A valine in a loop near the N-terminus stood out at this site on the target, a thermonuclease family protein from bacteria. A 90-residue minibinder was modelled against it. All structures and effects on binding came from computational prediction, and none was measured.

Target sequence: MIGTLLVCATLLAVDGDTIKCDGVNMRDMGDGAPFVSGYDAPETRGAKCQQELELGRAATAALNDLLRSGAQVYASGEVDRYDRPLVWVRMPDGSAAGSALMAEGLARPWAPGYDADWC

Starting binder: KKYTVEEIKVMLLIVRMIAKKKGKGLLKLYKNNLKNVLKKSGSDENFKKAEAEDKGDDDKPPTPEEKAEIKKILEMVKDNPKLSFLQQFQ

In silico complex, binder last:
Amino acid sequence: MIGTLLVCATLLAVDGDTIKCDGVNMRDMGDGAPFVSGYDAPETRGAKCQQELELGRAATAALNDLLRSGAQVYASGEVDRYDRPLVWVRMPDGSAAGSALMAEGLARPWAPGYDADWC
Amino acid sequence: KKYTVEEIKVMLLIVRMIAKKKGKGLLKLYKNNLKNVLKKSGSDENFKKAEAEDKGDDDKPPTPEEKAEIKKILEMVKDNPKLSFLQQFQ
């Protein structure tokens, strides 16, 4: 699914699976689909152990680096239960930013029923 | 292309209708996206005027006349990939 390219004046990672475009928090789905699949990154503010906190900081920094390197944000046209737009963040080569994070051990596949355990 | 104030008002109506249908989180997102796209086309002054004059009521469905204007705008921008998000109206 390609989605709609967003033009963001400011763009940054809030955590490893959440970006902020012009003050709007958006959930990155990686190669997933709205309400079906995506990825999960470790928490920083809600970290349950030191390892999760360290991984969460690394995941946030990695996503931010990908955004600075030219990753683009595509809106799916759907929102989650928190009214955040669901998006795909894609690198210039067309691959998902979330897949790059998973390859580094900084993210995991997500689907309904997922039970996060970064500790 | 530089868009007129009236054309931009119709684009704002489209954004409101998309957000009403799909979720209010899209209203701020798509208004901001529209602003940024129109700034690059030299239409930012007209966007500001259209936004200031836009007193649209999110609770009211578009009139038949408004639907006709929407159709004209969607046809006008159909080949602009930066405005393709407006096609979500239909």

That valine was target V7. In the starting model, binder helix 2 ran past it, with N36 and V37 against its side chain and N33 and N36 hydrogen bonded to its backbone. Binder N32 and N36 also bonded to target D22. Binder L29 rested on target L6, M26 and P85, binder L26 on target G77 and V79, and binder F85, in helix 5, on target T4.

Every substitution below was made in the binder, starting from the running best. Both chains had a residue 22 and a residue 26 at the interface, so the target's residues are labelled as such.

## Variant 1: L26M, Y30Q

Given L26M and Y30Q, the binder was predicted to bind better, and this became the running best. In helix 2, L26 had lain against target G77 and V79, whereas the more flexible M26 met target T4. Y30 had grazed target L6, A75 and G77, and Q30 only grazed target T4. These shifts did not clearly explain the gain.

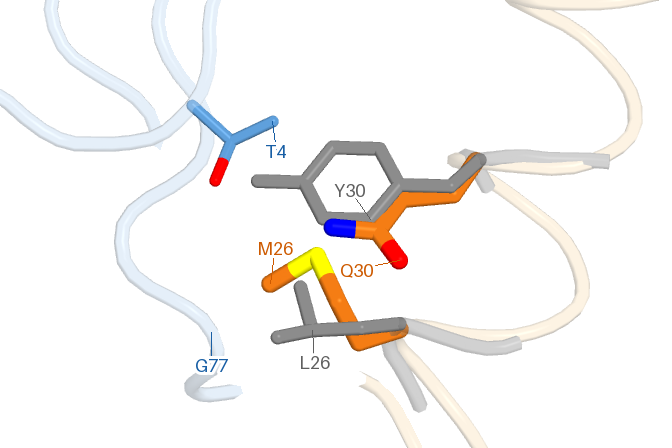
L26M and Y30Q near target T4 and G77, with the old binder laid onto the new pose, old side chains in gray, new ones in orange and target residues in blue. The close-ups each come from a single predicted structure, whose polar contacts are dashed; the text goes by what most predictions agree on, which may be fewer bonds.

## Variant 2: K22D, Q30Y, P81K

With K22D, Q30Y and P81K, predicted affinity rose, and all three were kept. Loop residue 22, previously without a steady contact, now touched target G77, and binder G23 formed a backbone-to-backbone hydrogen bond with that glycine. The restored Y30 sat more fully against target T4, while binder M26 left T4 for target V79 and P85. Position 81 in helix 5 made no lasting contact either way. The newly anchored loop may have helped.

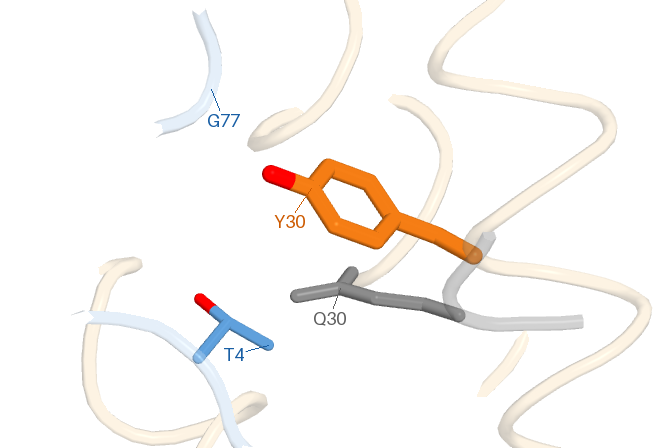
Q30Y with target T4 and G77.

## Variant 3: N33K

N33K alone led to a large predicted loss of affinity. N33, in helix 2, had leaned on target L6 and hydrogen bonded to the backbone of target L5 and V7. With lysine, the binder could not be placed reliably. Asparagine's short amide can both donate and accept hydrogen bonds, and a long, charged side chain that only donates probably could not fit the same stretch of backbone.

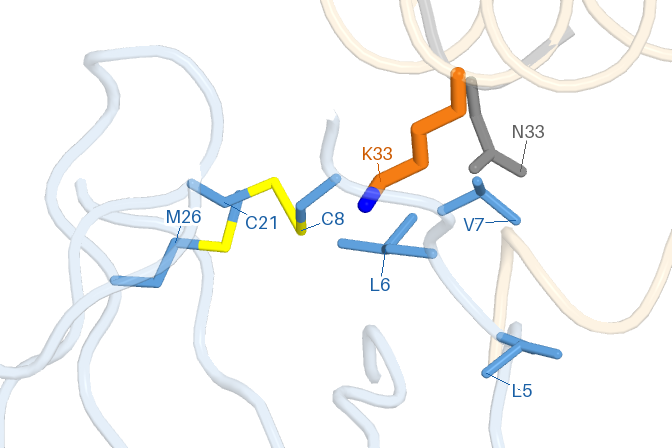
N33K laid onto the earlier pose, with target L5, L6, V7, C8, C21 and M26.

## Variant 4: K24D, N36E

Placed in the running best, K24D and N36E appeared strongly unfavorable to predicted binding. Loop residue K24 had only skimmed target V79 and D83, but N36 had touched target V7 and bonded to its backbone and to target D22. No dependable pose remained. Glutamate lacks the amide donor and would bring negative charge beside target D22, making N36E the likelier cause.

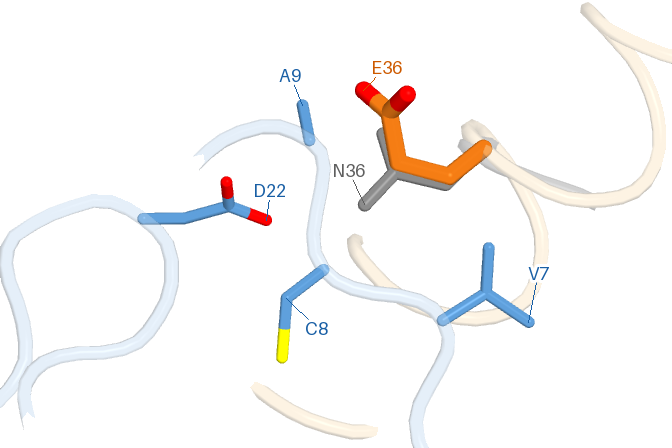
N36E laid onto the earlier pose, with target V7, C8, A9 and D22.

## Variant 5: D22Q, N36W, V37M

A binder carrying D22Q, N36W and V37M was expected to bind far worse. Q22 still met target G77. W36 touched target V7 but lost the asparagine's hydrogen bonds, and M37 gave up the valine's contact with V7. The binder shifted, bringing its L29 to target C21 and V24 and its M26 from target G77 and V79 to target M26, while the G23 backbone bond broke. Extra bulk apparently did not replace the polar fit.

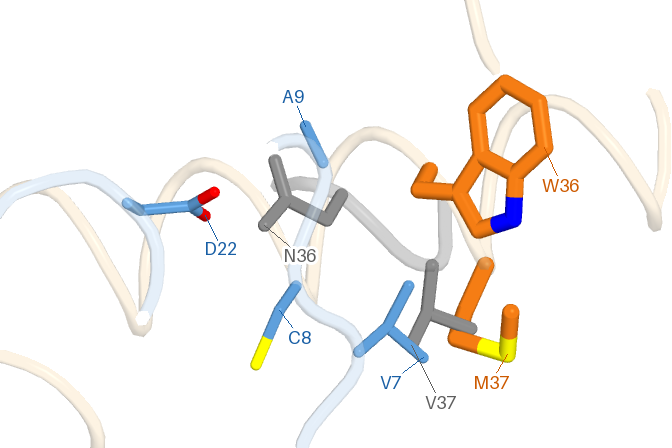
N36W and V37M with target V7, C8, A9 and D22.

## Variant 6: L29F, N33D, K40Q, K82R

For L29F, N33D, K40Q and K82R together, computed affinity fell sharply, and the binder's position became uncertain. L29 had filled the nonpolar patch of target L6, M26 and P85, while K40 in helix 2 and K82 in helix 5 had flanked target V7. Aspartate kept the size of N33 but could not donate to a backbone carbonyl, and phenylalanine may have crowded the patch. The effects could not be separated.

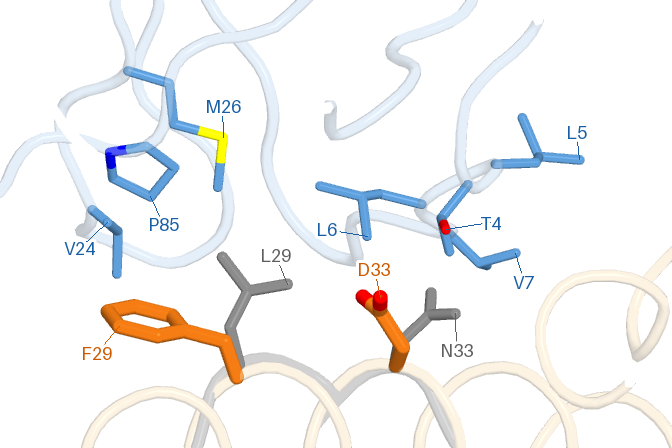
L29F and N33D laid onto the earlier pose, with target T4, L5, L6, V7, V24, M26 and P85.

## Variant 7: N33R, N36D, Q88N

N33R, N36D and Q88N produced a steep drop in predicted affinity, with no trustworthy pose. Both asparagines that had bonded to the backbone of target V7 became charged residues, which probably sufficed to explain it. The shortening of Q88 in helix 5, which had hydrogen bonded to target T4, could not be judged separately.

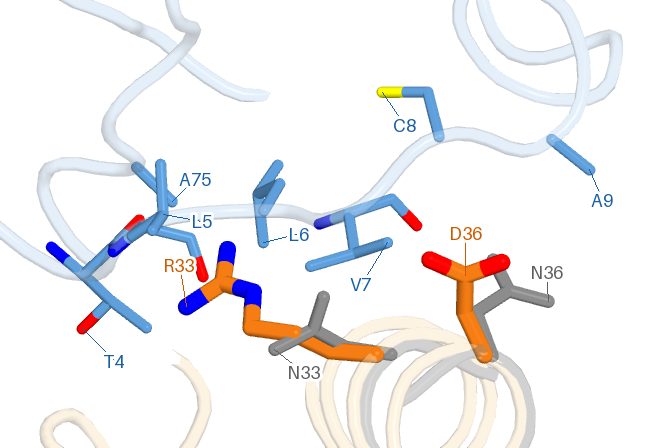
N33R and N36D laid onto the earlier pose, with target T4, L5, L6, V7, C8, A9 and A75.

## Variant 8: Y30E, N33E

Y30E and N33E seemed highly detrimental to modelled binding, and no convincing arrangement emerged. The pair removed the ring that had rested on target T4 and the amide that had bonded to target L5 and V7. Glutamine had been tolerated at position 30, so suspicion fell mainly on position 33, although the added charge could have hurt at either.

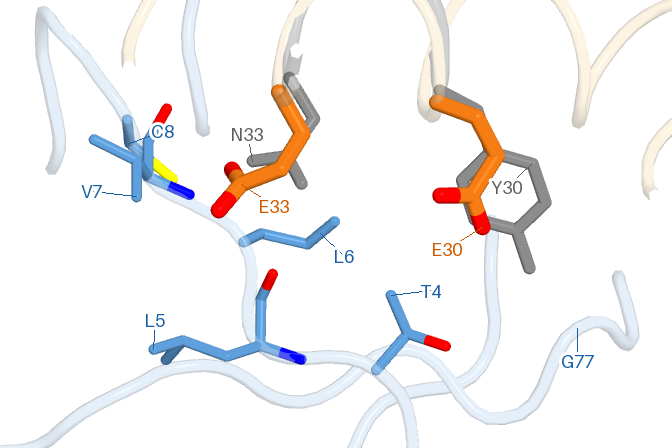
N33E and Y30E laid onto the earlier pose, with target T4, L5, L6, V7, C8 and G77.

## Variant 9: K40D, K82E

With K40D and K82E, the binder was predicted to bind much more weakly. Both lysines had lain against target V7. E82 kept that contact, but the shorter D40 hardly reached it. So small a change in contacts did not account for the loss, and the two charge reversals near the acidic target D22 may have mattered more.

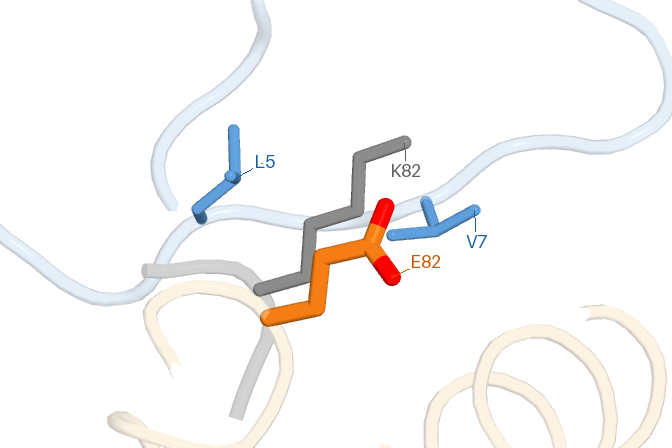
K82E with target L5 and V7.

## Variant 10: D22H, E66Q

D22H and E66Q raised predicted affinity and entered the running best. Histidine met target G77 just as aspartate had, and position 66 in helix 4 had no steady contact before or after. The contacts offered no explanation, though both substitutions removed negative charge, which might suit an acidic target.

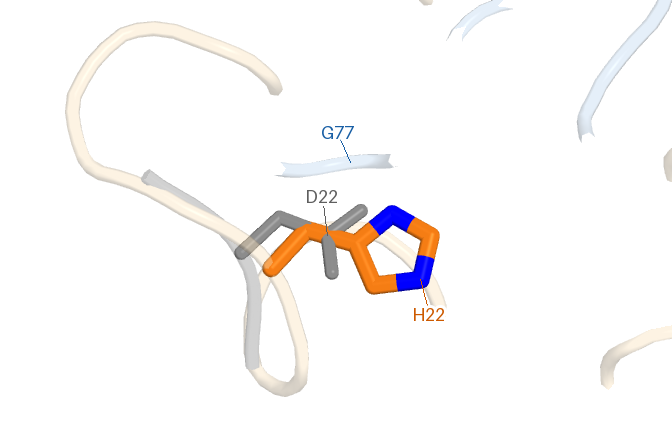
D22H with target G77.

## Variant 11: L13K, M17Y, M26L, N46D

The combination of L13K, M17Y, M26L and N46D brought a large predicted loss. Binder M26 had touched target G77 and P85, and leucine kept only G77. Binder H22 and G23 lost their hold on target G77, and L29 left target M26. Positions 13 and 17 in helix 1 and 46 in helix 3 had no regular contact with the target, but might have altered the binder's own fold, so M26L could not be singled out.

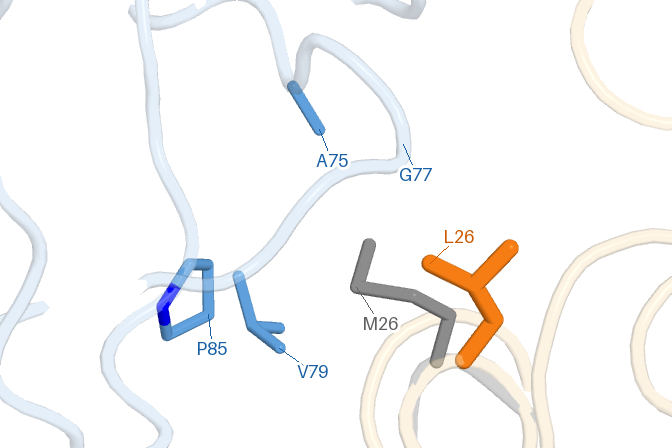
M26L with target A75, G77, V79 and P85.

## Variant 12: H22L, K82I, F85Y, Q88D

H22L, K82I, F85Y and Q88D together looked unfavorable to predicted binding. L22 only brushed target G77, and position 82 now had no steady contact as either residue. Y85 stayed against target T4, but D88 lost the glutamine's hydrogen bond to it. Binder Y30 gained a bond to T4, while L29 slipped off target M26. The loss plausibly reflected loosening at several points.

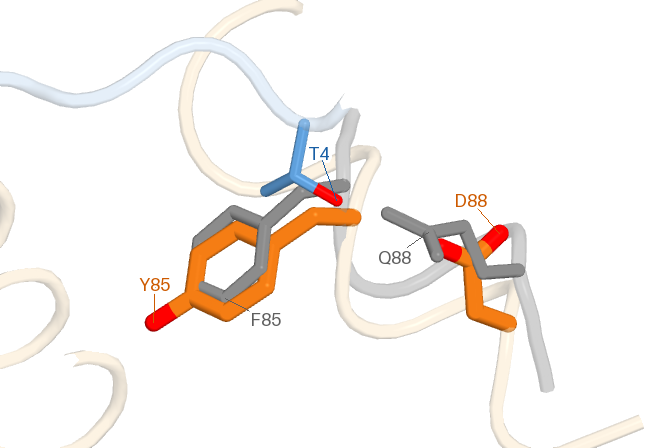
F85Y and Q88D with target T4.

## Variant 13: H22D, I70V, K82L

Given H22D, I70V and K82L, the binder was expected to bind far less well. D22 still touched target G77, and neither position 70 in helix 4 nor position 82 made a lasting contact. Binder Q88 lost its hydrogen bond to target T4. That explained little, though the return of negative charge at binder position 22 may have contributed.

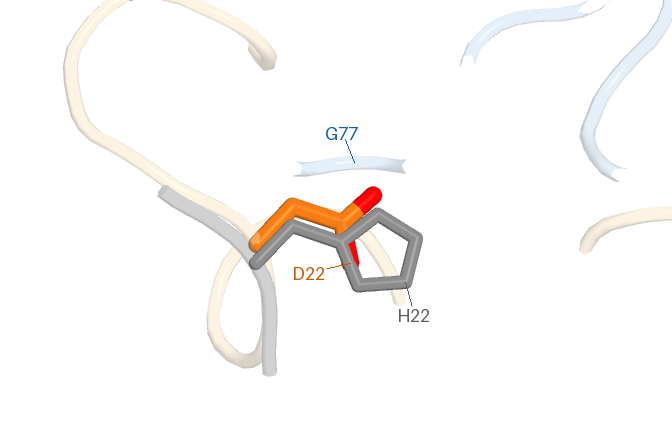
H22D with target G77.

## Variant 14: D54A

With D54A, computed affinity decreased. This loop position had no steady contact with the target as either residue, so any effect was presumably indirect. It showed that removing a negative charge was not favored everywhere.

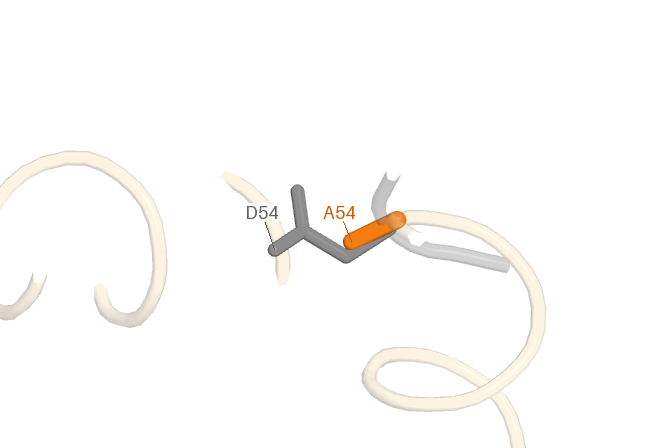
D54A, with no target residue close enough to be drawn.

## Variant 15: K82L

K82L alone gave a predicted gain and was carried forward. Leucine made a glancing contact with target V7, where lysine had no longer made a steady one. The pose shifted: binder H22 moved from target G77 to T4, Y30 met target L6 and N33 met target V7, while the G23 backbone bond and L29's contact with target P85 disappeared. A nonpolar side chain may have suited the edge of V7. The result also pointed to the other substitutions as the source of variant 13's loss.

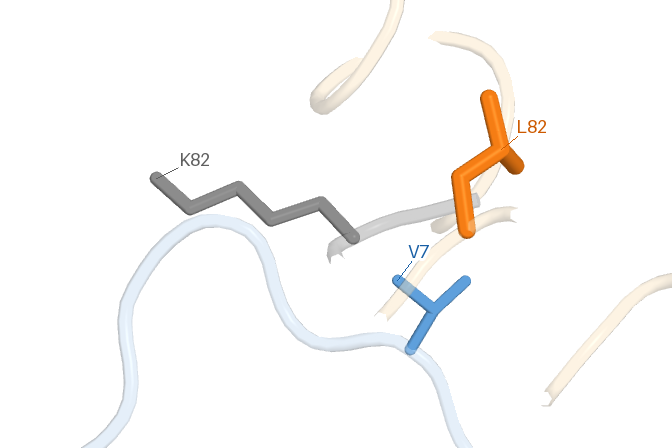
K82L with target V7, with the old binder laid onto the new pose.

## Variant 16: N33H, S84Q

In the running best, N33H and S84Q appeared very unfavorable to predicted binding, leaving the pose unresolved. N33 had by then lain against target V7 and bonded to target D22, while S84 in helix 5 had only grazed target L5. Histidine can donate and accept hydrogen bonds, but its ring was probably too bulky here. A contribution from S84Q could not be excluded.

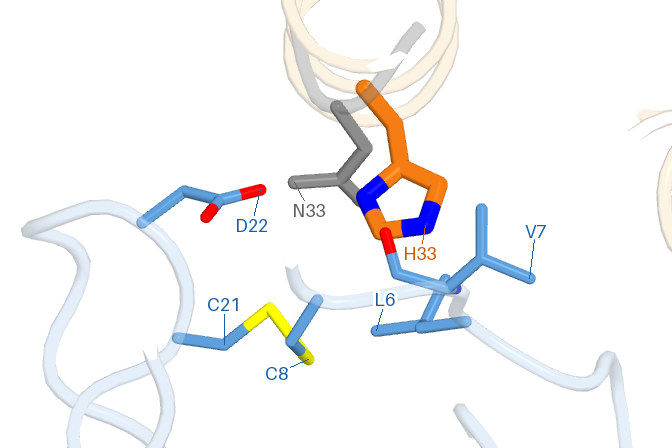
N33H with target L6, V7, C8, C21 and D22.

## Variant 17: M26Q, Q88M

A binder with M26Q and Q88M was predicted to bind far worse. Q26 traded methionine's contacts with target G77 and P85 for a hydrogen bond to the G77 backbone and a contact with target V79. M88 still touched target T4 but lost glutamine's contact and backbone bond with target L5. As the pose moved, binder H22 left target T4 and Y30 left target L6, while L29 regained target P85. Position 26 may have preferred a nonpolar side chain, and position 88 an amide.

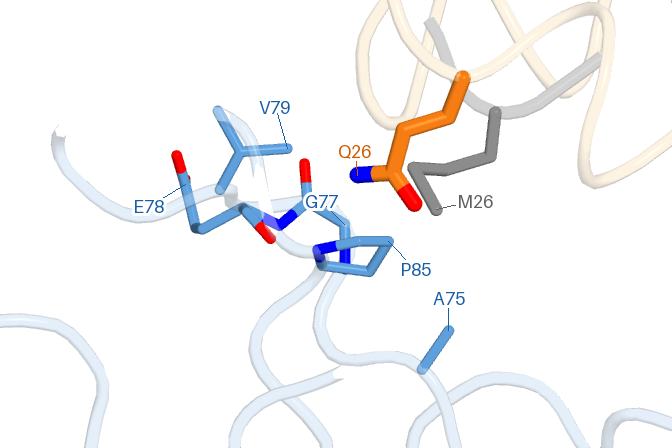
M26Q with target A75, G77, E78, V79 and P85.

## Variant 18: H22L, L29E, L82I

With H22L, L29E and L82I, modelled affinity dropped steeply, and the binder found no reliable position. H22 had been hydrogen bonded to target T4, which leucine could not do, and L82 had lightly touched target V7. The likeliest cause was L29E, which put a charge where leucine had covered the nonpolar target L6 and M26.

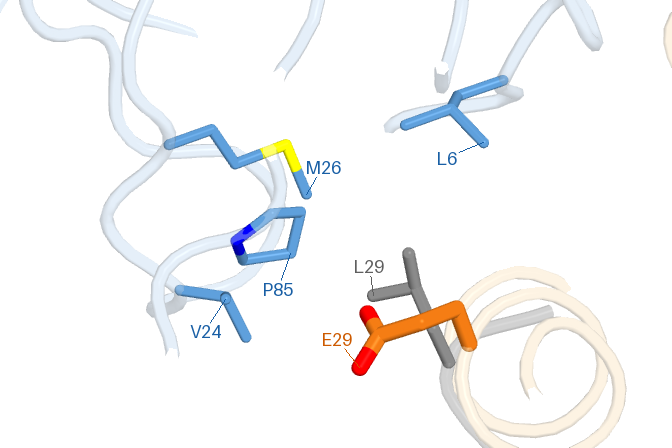
L29E laid onto the earlier pose, with target L6, V24, M26 and P85.

## Variant 19: M26L, V37L, I70V, Q88N

M26L, V37L, I70V and Q88N yielded a predicted gain and were kept. L26 touched target V79 as well as G77 and P85. L37 kept target V7 but not A9, N88 bonded to target T4 instead of the L5 backbone, and position 70 still made no steady contact. The pose shifted, returning binder H22 and the G23 bond to target G77 and L29 to target P85, while L29 left target L6 and Y30 left target T4. M26L, I70V and Q88N had each appeared in losing variants, so their effects probably depended on the accompanying changes.

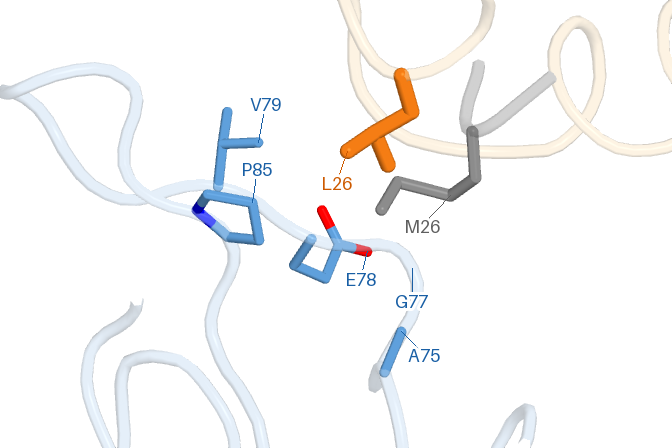
M26L with target A75, G77, E78, V79 and P85.

## What the predictions favored

Variant 19 was the overall best, with a confidently modelled interface and far better predicted binding than the start. It retained K22H, V37L, E66Q, I70V, P81K, K82L and Q88N.

Final binder: KKYTVEEIKVMLLIVRMIAKKHGKGLLKLYKNNLKNLLKKSGSDENFKKAEAEDKGDDDKPPTPEQKAEVKKILEMVKDNKLLSFLQNFQ

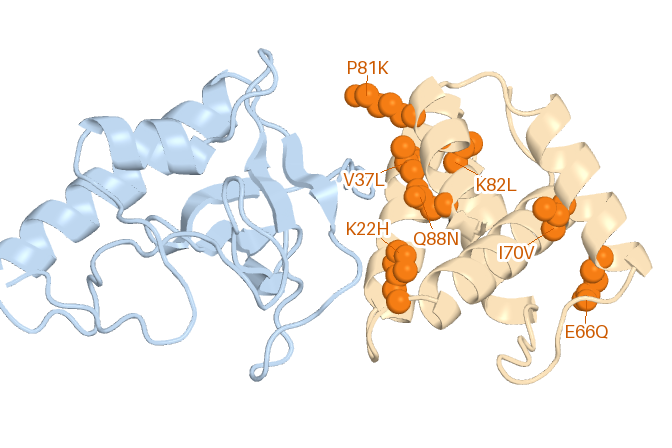
The final complex, with the target in pale blue, the binder in pale orange and side chains that differ from the start as orange spheres.

Above all, the predictions favored short, neutral amides along helix 2. Binder N33 bonded to the backbone of target L5 and V7, N36 to the V7 backbone and target D22, and N32, never varied, to target D22. Every variant replacing N33 or N36 fared far worse, although only N33K was tested alone.

Around these, the models favored aliphatic side chains: leucine at binder position 29 for target M26 and P85, leucine or methionine at 26 for target G77, V79 and P85, and valine or leucine at 37 for target V7. Leucine was also preferred to lysine at 82, despite little direct contact. At the edges, binder H22 and the G23 backbone met target G77, K81 lay against target L5, and F85 and an amide at 88 met target T4.

The predictions argued against charged or bulky residues at binder positions 33 and 36. Less firmly, since these changes came in groups, they disfavored polar residues at 26, a charge or ring at 29, and acidic residues at 40, 82 and 88.